# Fitting a minibinder to a peptidase A2 domain

How can a small protein grip a surface that mixes exposed strand backbone, nonpolar patches and charges of both signs? Every polar group it buries gives up water and needs a new partner. Our target, a Peptidase A2 domain-containing protein from the Patescibacteria group, poses this problem to a 93-residue minibinder. All structures and binding outcomes here are computed predictions, not measurements.

Target sequence: MSQNILRVYPYKMDSLGNNYPIIPLSVEYSRKKQEILALIDSGATISIFRKEVADYLQINIKKGKEITLGGVGGKIKGYLHDLKIEVAGKRFICPVVFSQEYSVSLNLLGRESFFKNFTITFLESKRQVKLD

Starting binder: MTKKEFAERESRRLSPRLRALARERGGRLTMSYHEDPAGDFTRFRVELPEEGVIYEAPFDFSTSVDTEEARRRNVAALRRFLEYFYEHVKADQ

Structure prediction before any mutation:
């Protein structure tokens, strides 16, 4: 059955009135699953999730492939894991980095894997993002 | 009252008009509460299969304190979703 369903997400407003393309998604590791929110970030080459997501999913962060992340204040150590995610009705394996050294304030959906699965339209003036 | 209990009560209080609008257009509203260390959220999902579209938004209804300010903030958040949802659907016709 080939049916294209457009997914539409209003930007999420923070307490200061700023609007961001933050969307909900599911993350699965082994037999554990968690619903999270993530910022769609075309400036990030790879997805980076909060350490707490790894804790809940019982991911041993240090068993991932070690990589170096660039960030504010310099370079930090991160660990790459392949996670099954479901975003906008599509399920796929997404490489995700976790760090024990840096606590990100938001989960970030980067370009690798995620962006390749969708046509992403940012309607800034309408404060919406569409995934097709 | 727990965060979850308050959020579920707010969902029940605020959802009837959106549910009716969804049903009028051949669709449905589903809602789910999710615990998240970065902040619990309630996911509203409006599925409109005849139009080939799904609208989805997370709401921050979670507070351990039931105040007038919290209730007003939640109403405002839903009103913005309704206006946005309605405006977008009209634009796509």
């Amino acid at each position: 059955m080939s049916q294209n369903i457009l997914r539409v997400y209003p930007y999420k407003m923070d307490s200061l009135g700023n609007n961001y393309p933050i969307i909900p998604l599911s993350v699965e590791y082994s037999r554990k699953k968690q619903e999270i929110l993530a910022l769609i970030d075309s400036g990030a080459t790879i997805s980076i999730f909060r350490k707490e997501v790894a804790d809940y999913l019982q991911i041993n962060i240090k068993k991932g492939k070690e990589i170096t992340l660039g960030g504010v204040g310099g370079k930090i150590k991160g660990y790459l894991h392949d996670l099954k995610i479901e975003v906008a009705g599509k399920r796929f394996i997404c490489p995700v980095v976790f760090s024990q050294e840096y606590s990100v304030s938001l989960n970030l959906l980067g370009r690798e894997s995620f962006f390749k699965n969708f046509t992403i339209t940012f309607l800034e003036s309408k404060r919406q993002v569409k995934l097709d | 009252m727990t965060k979850k209990e308050f959020a579920e009560r707010e969902s029940r209080r605020l959802s009837p008009r959106l549910r009716a609008l969804a049903r009028e257009r051949g669709g449905r509203l589903t809602m789910s509460y999710h615990e998240d260390p970065a902040g619990d959220f309630t996911r509203f999902r409006v599925e409109l299969p005849e139009e080939g579209v799904i609208y989805e938004a997370p709401f921050d209804f979670s507070t351990s304190v039931d105040t007038e300010e919290a209730r007003r903030r939640n109403v405002a958040a839903l009103r913005r979703f309704l206006e946005y949802f309605y405006e977008h659907v009209k634009a796509d016709q």

Each mutant is made from and compared with the parent sequence, the best design so far, and only an improvement is carried forward. Residues belong to the binder unless identified as the target's.

## 1. F41V/R43N/I54Y

F41 rests on target E35, I36 and L37, R43 pairs with target E35, and I54 lies against target I5 and R7. Does F41V/R43N/I54Y make the binder less sticky? Yes, far less in the prediction, with no reliable pose. We cannot separate the three effects.

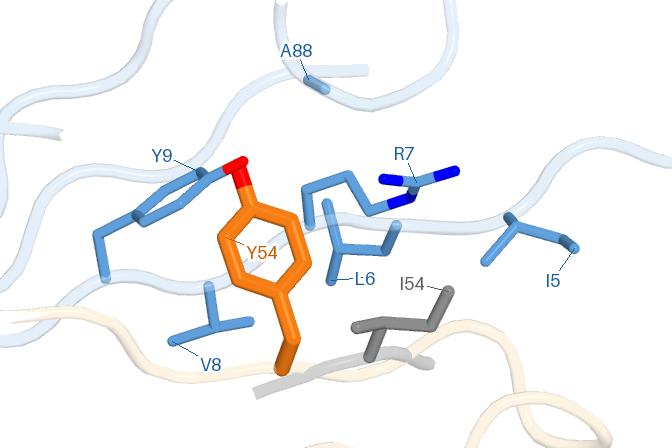
I54Y on the parent's pose near target I5 and R7, with the old side chain gray, the new one orange and target residues blue. Here and below, any dashes link polar atoms that lie close in one sampled model; the text goes by what most predictions agree on, which may be fewer bonds.

## 2. G52A

G52, in the binder's third strand, hydrogen-bonds backbone to backbone with target L6. Is G52A bad news for binding? Yes, the predicted loss is large, and the placement becomes uncertain. Perhaps this position needs glycine's small size or unusual backbone angles.

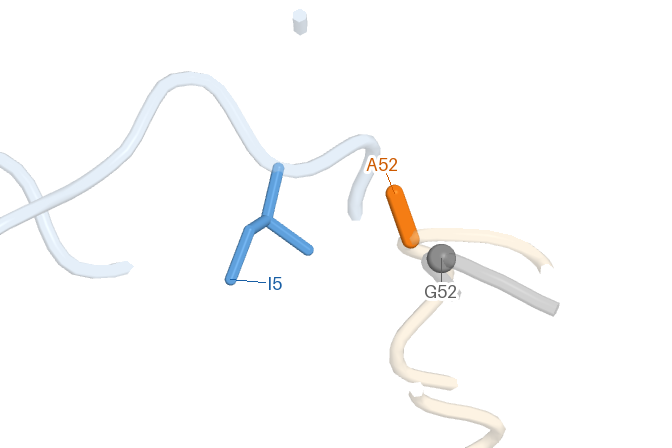
G52A beside target I5.

## 3. E35I/F41L/R80F

Binder E35 grazes target Q34 and E35, F41 covers target I36 and L37, and R80 meets target M13 near the like-charged target R127. Does E35I/F41L/R80F strengthen binding? No, modeled binding is much weaker, with no convincing complex. Any relief of charge repulsion seems outweighed.

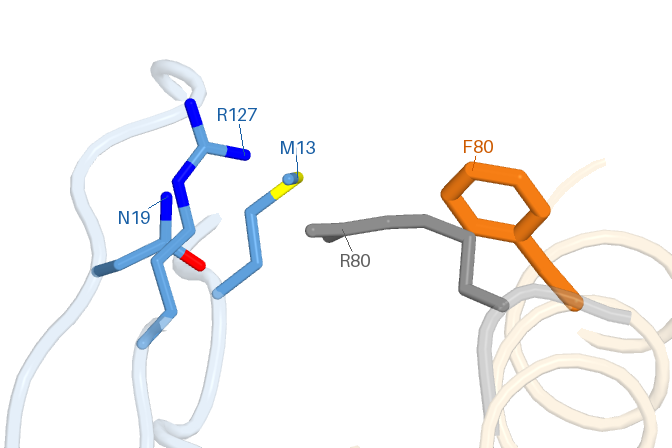
R80F on the parent's pose near target M13 and R127.

## 4. I54V/D60E/E87I

I54 touches target I5 and R7, D60 forms a salt bridge with target K12, and E87 has no steady partner. Is I54V/D60E/E87I tolerated? No, predicted affinity falls sharply, and the pose is doubtful. Valine may cover the target strand less well, though this mutant cannot isolate that.

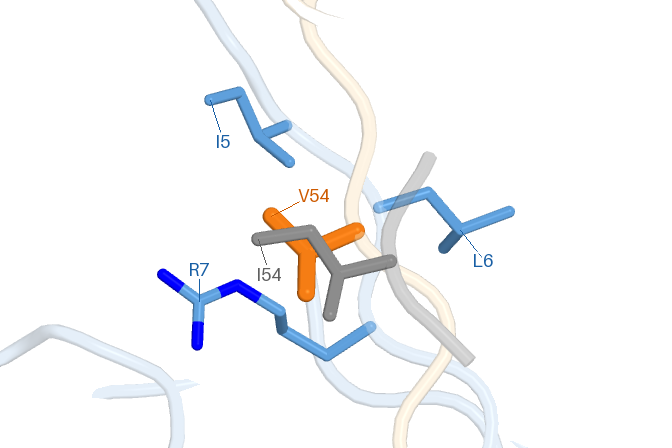
I54V on the parent's pose beside target I5, L6 and R7.

## 5. R43F

R43, in the second strand, leans on target P24 while pairing with target E35. Is binding preserved with R43F? No, it is predicted to drop greatly, without a dependable pose. A likely reason is that a neutral ring cannot replace the salt bridge.

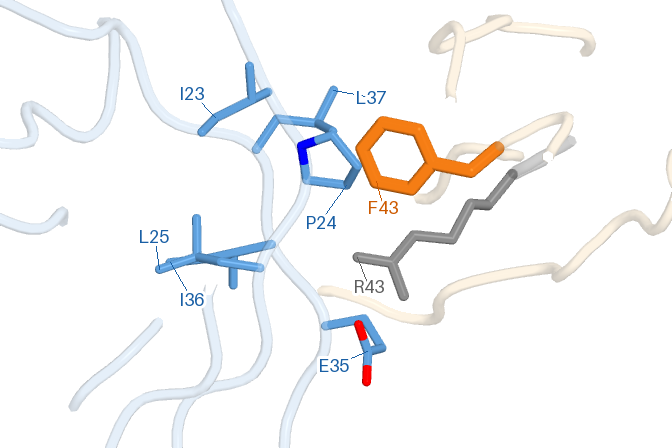
R43F on the parent's pose near target P24 and E35.

## 6. A38L/F41N/R43E

A38 touches target R50, while F41 and R43 both meet target E35. Does A38L/F41N/R43E make the binder less sticky? Yes, much less by computation, and no clear arrangement emerges. Losing the ring and setting one acid against another could both contribute.

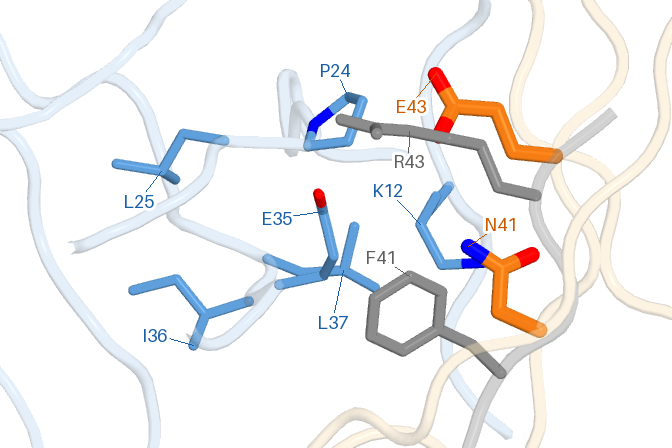
F41N and R43E near target P24, E35 and L37.

## 7. A38R

A38 sits in a loop against target R50. Is A38R bad news for binding? No, it is very good news: predicted binding improves greatly, and this becomes the parent sequence.

R38 lies along target R50 despite their like charges and hydrogen-bonds to the backbone of target S105. That long reach plausibly outweighs the repulsion. Elsewhere, Y84 gains a hydrogen bond to the backbone of target Y11, F85 and H88 replace F81 against target P10, and H88 loses its packing against target Q128.

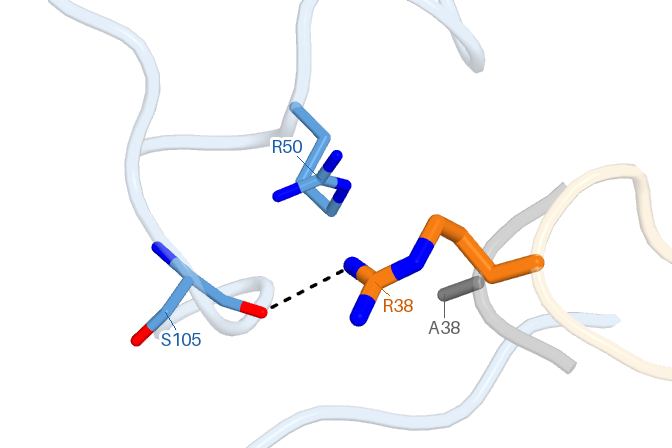
A38R with target R50 and S105.

## 8. R45K/V53F/E56M

R45 sits near target R7, V53 touches target L6, and E56 forms a salt bridge with target R7. Does R45K/V53F/E56M strengthen binding? No, predicted binding is far weaker and the geometry unsettled. Methionine may leave the neighboring positive charges uncompensated.

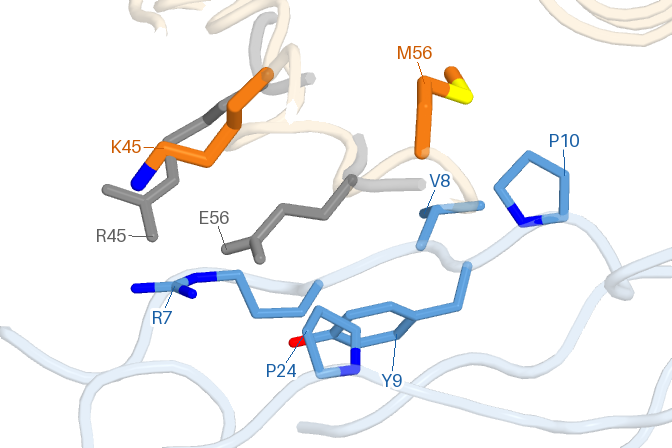
E56M and R45K on the parent's pose near target R7 and Y9.

## 9. R38Q

R38 reaches target R50 and the backbone of target S105. Is R38Q tolerated without loss of affinity? No, the computed loss is large, with no trustworthy pose. Glutamine can also donate hydrogen bonds, so arginine's length or its guanidinium group probably matters.

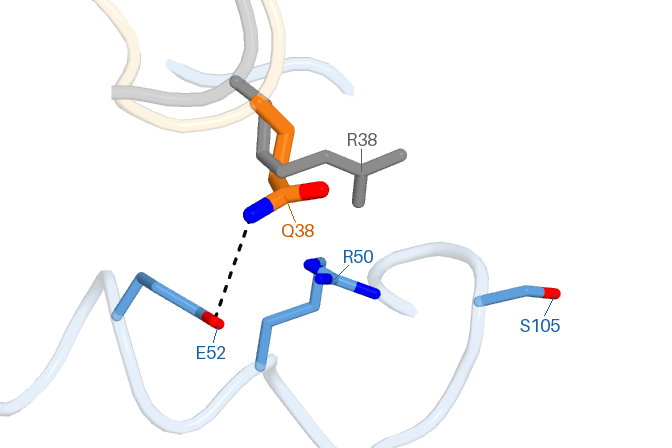
R38Q near target R50, E52 and S105.

## 10. D60E

D60, in the third strand, pairs with target K12. Is binding preserved with D60E? Yes, predicted binding is essentially unchanged, so the parent sequence keeps D60. The longer glutamate retains the salt bridge and adds packing against target K12 and L37, apparently to little effect.

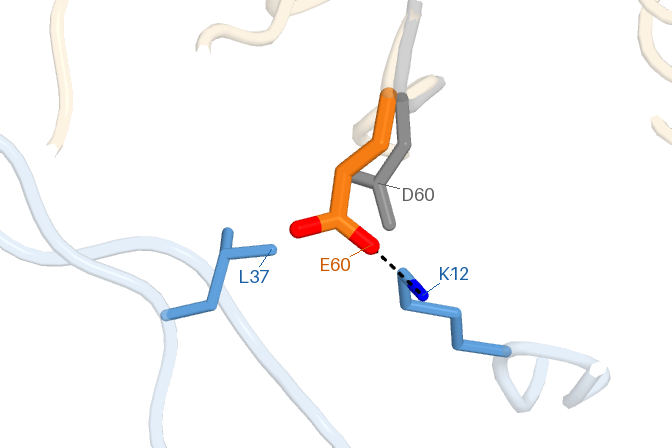
D60E with target K12 and L37.

## 11. E35P

Binder E35, in a loop, only brushes target Q34. Does E35P make the binder less sticky? Yes, far less in the model, which cannot place it securely. So faint a contact hardly explains this, but proline may distort the loop carrying R38.

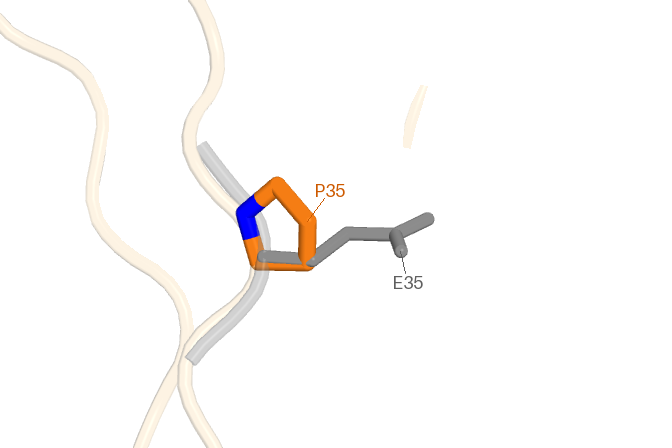
E35P, with no target residue close enough to draw.

## 12. H34I

H34, in the first strand, rests against target E35. Is H34I bad news? Yes, binding is predicted to suffer badly, and the pose is unreliable. A polar ring may suit this acidic neighbor better than a branched hydrocarbon does.

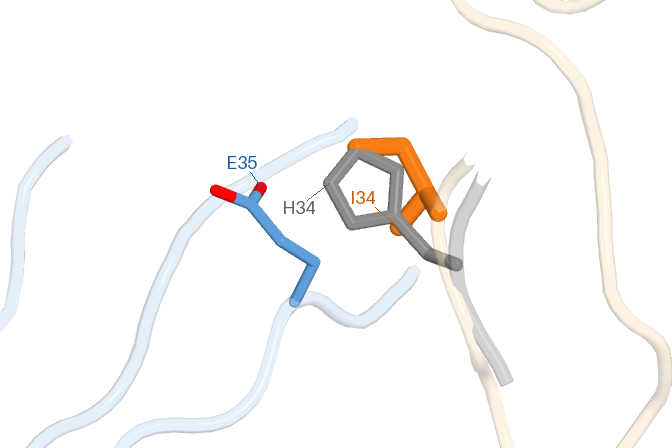
H34I beside target E35.

## 13. R38Q/G52V/I54W

R38 meets target R50 and S105, while G52 and I54 bond to the backbone of target L6. Does R38Q/G52V/I54W strengthen binding? No, computed binding weakens greatly, with no settled complex. R38Q alone could account for this, and added bulk may also crowd the paired strands.

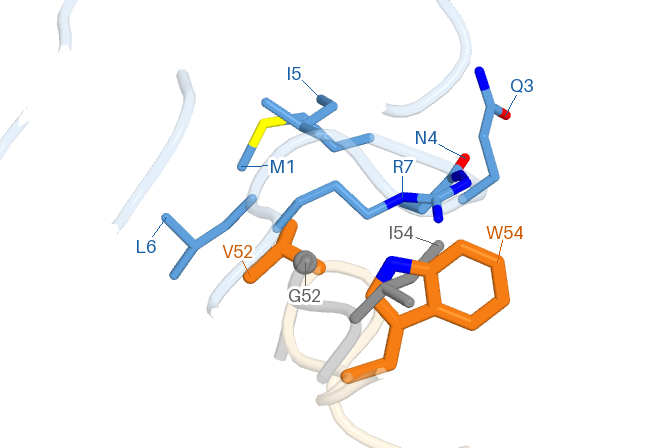
I54W and G52V near target I5, L6 and R7.

## 14. R38G/R43E/Y55H

R38 contacts target R50 and S105, R43 pairs with target E35, and Y55 covers target V8. Is R38G/R43E/Y55H tolerated? No, expected affinity drops steeply, leaving the placement in doubt. Removing both arginines is a plausible cause, since each has fared poorly when replaced alone.

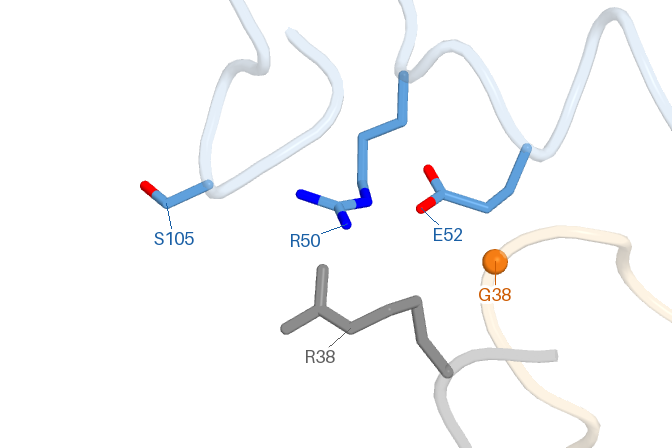
R38G on the parent's pose near target R50 and S105.

## 15. I54E/P58G/D92I

I54 lies on target I5 and R7, P58 meets target K12 and L37, and D92 skims target V8, K126 and Q128. Is binding preserved with I54E/P58G/D92I? No, it is much reduced in the prediction, with no credible pose. The third strand may lose both nonpolar contact and stiffness.

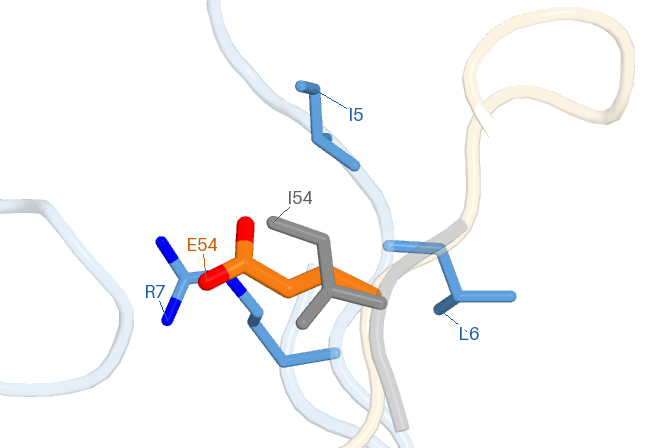
I54E on the parent's pose beside target I5 and R7.

## 16. R38Y/Y55V/E56I

R38 bonds to target S105, Y55 touches target V8, and E56 pairs with target R7. Does R38Y/Y55V/E56I make the binder less sticky? Yes, it is predicted to be far less sticky, and its orientation is unclear. Lost polar partners and reduced packing may share the blame.

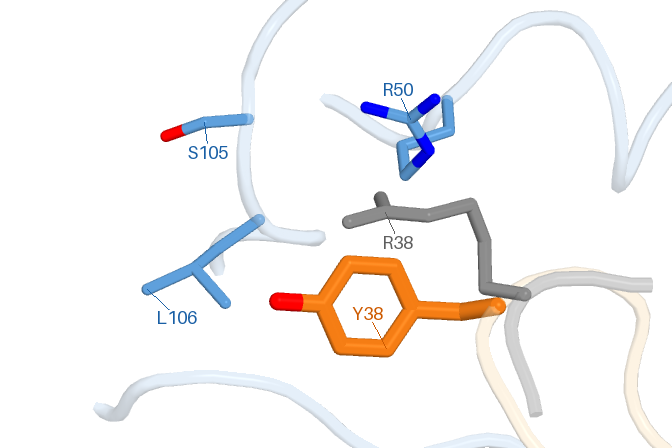
R38Y on the parent's pose near target R50, S105 and L106.

## 17. D36A/D60E/V75A

Loop residue D36 hydrogen-bonds to target Q34, D60 pairs with target K12, and V75, in the second helix, has no lasting target contact. Is D36A/D60E/V75A bad news? No, it is good news: predicted binding improves, and all three mutations enter the parent sequence.

A36 only grazes target Q34 and E35, while binder E35 gains a backbone hydrogen bond to target Q34. E60 keeps the salt bridge and lies against target K12 and L37. Since D60E alone changes little, the gain probably involves one or both alanines, perhaps together with E60.

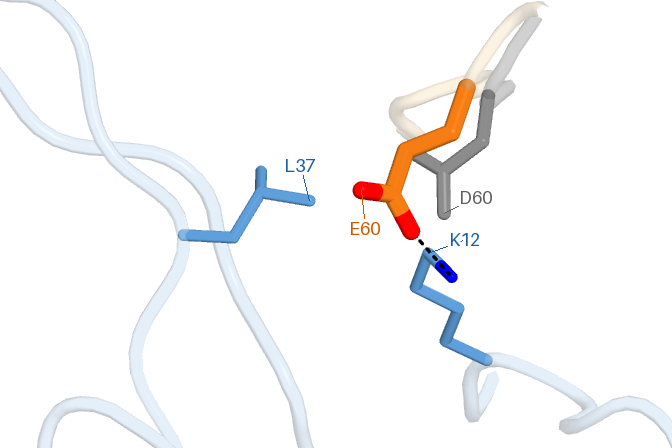
D60E beside target K12 and L37.

## 18. E56Y

E56 pairs with target R7, hydrogen-bonds to target Y9 and the backbone of target V8, and touches target P24. Does E56Y strengthen binding? No, modeled binding is far weaker, without an assured pose. Tyrosine cannot supply the salt bridge and may be too bulky here.

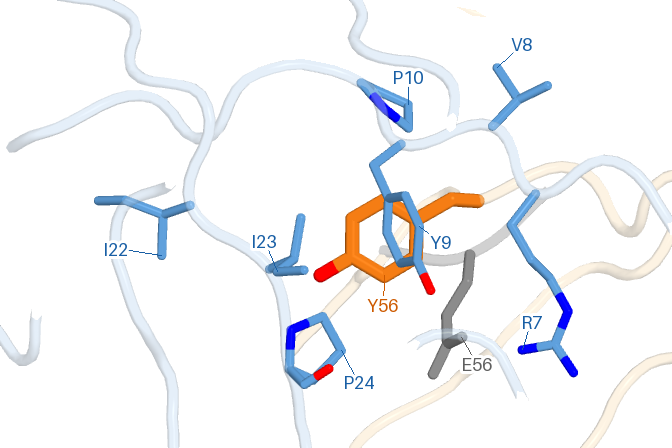
E56Y on the parent's pose near target R7, Y9 and P24.

## What does this target want from a binder?

The best design carries D36A/A38R/D60E/V75A and is predicted to bind far better than the start, with a confidently modeled interface.

Final binder: MTKKEFAERESRRLSPRLRALARERGGRLTMSYHEAPRGDFTRFRVELPEEGVIYEAPFEFSTSVDTEEARRRNAAALRRFLEYFYEHVKADQ

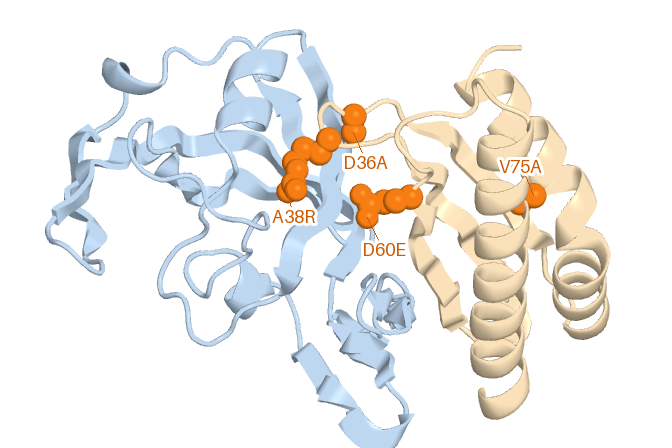
The final complex, with the target pale blue, the binder pale orange and the side chains changed by D36A/A38R/D60E/V75A as orange spheres.

The predictions favor a binder strand whose G52, I54 and E56 pair with the backbone of target L6 and V8. Around it, F41 covers target I36 and L37, and Y84, F85 and H88 gather on target P10, although no mutant isolates these rings.

They also favor well-placed charges: arginine at 43 for target E35, glutamate at 56 for target R7, and either acid at 60 for target K12. Arginine is preferred at 38 even beside target R50, where its packing persists in the final model although its bond to target S105 does not.

To preserve predicted binding, avoid enlarging G52, putting proline at 35 or isoleucine at 34, shortening R38, or trading the charges at 43 and 56 for aromatic rings.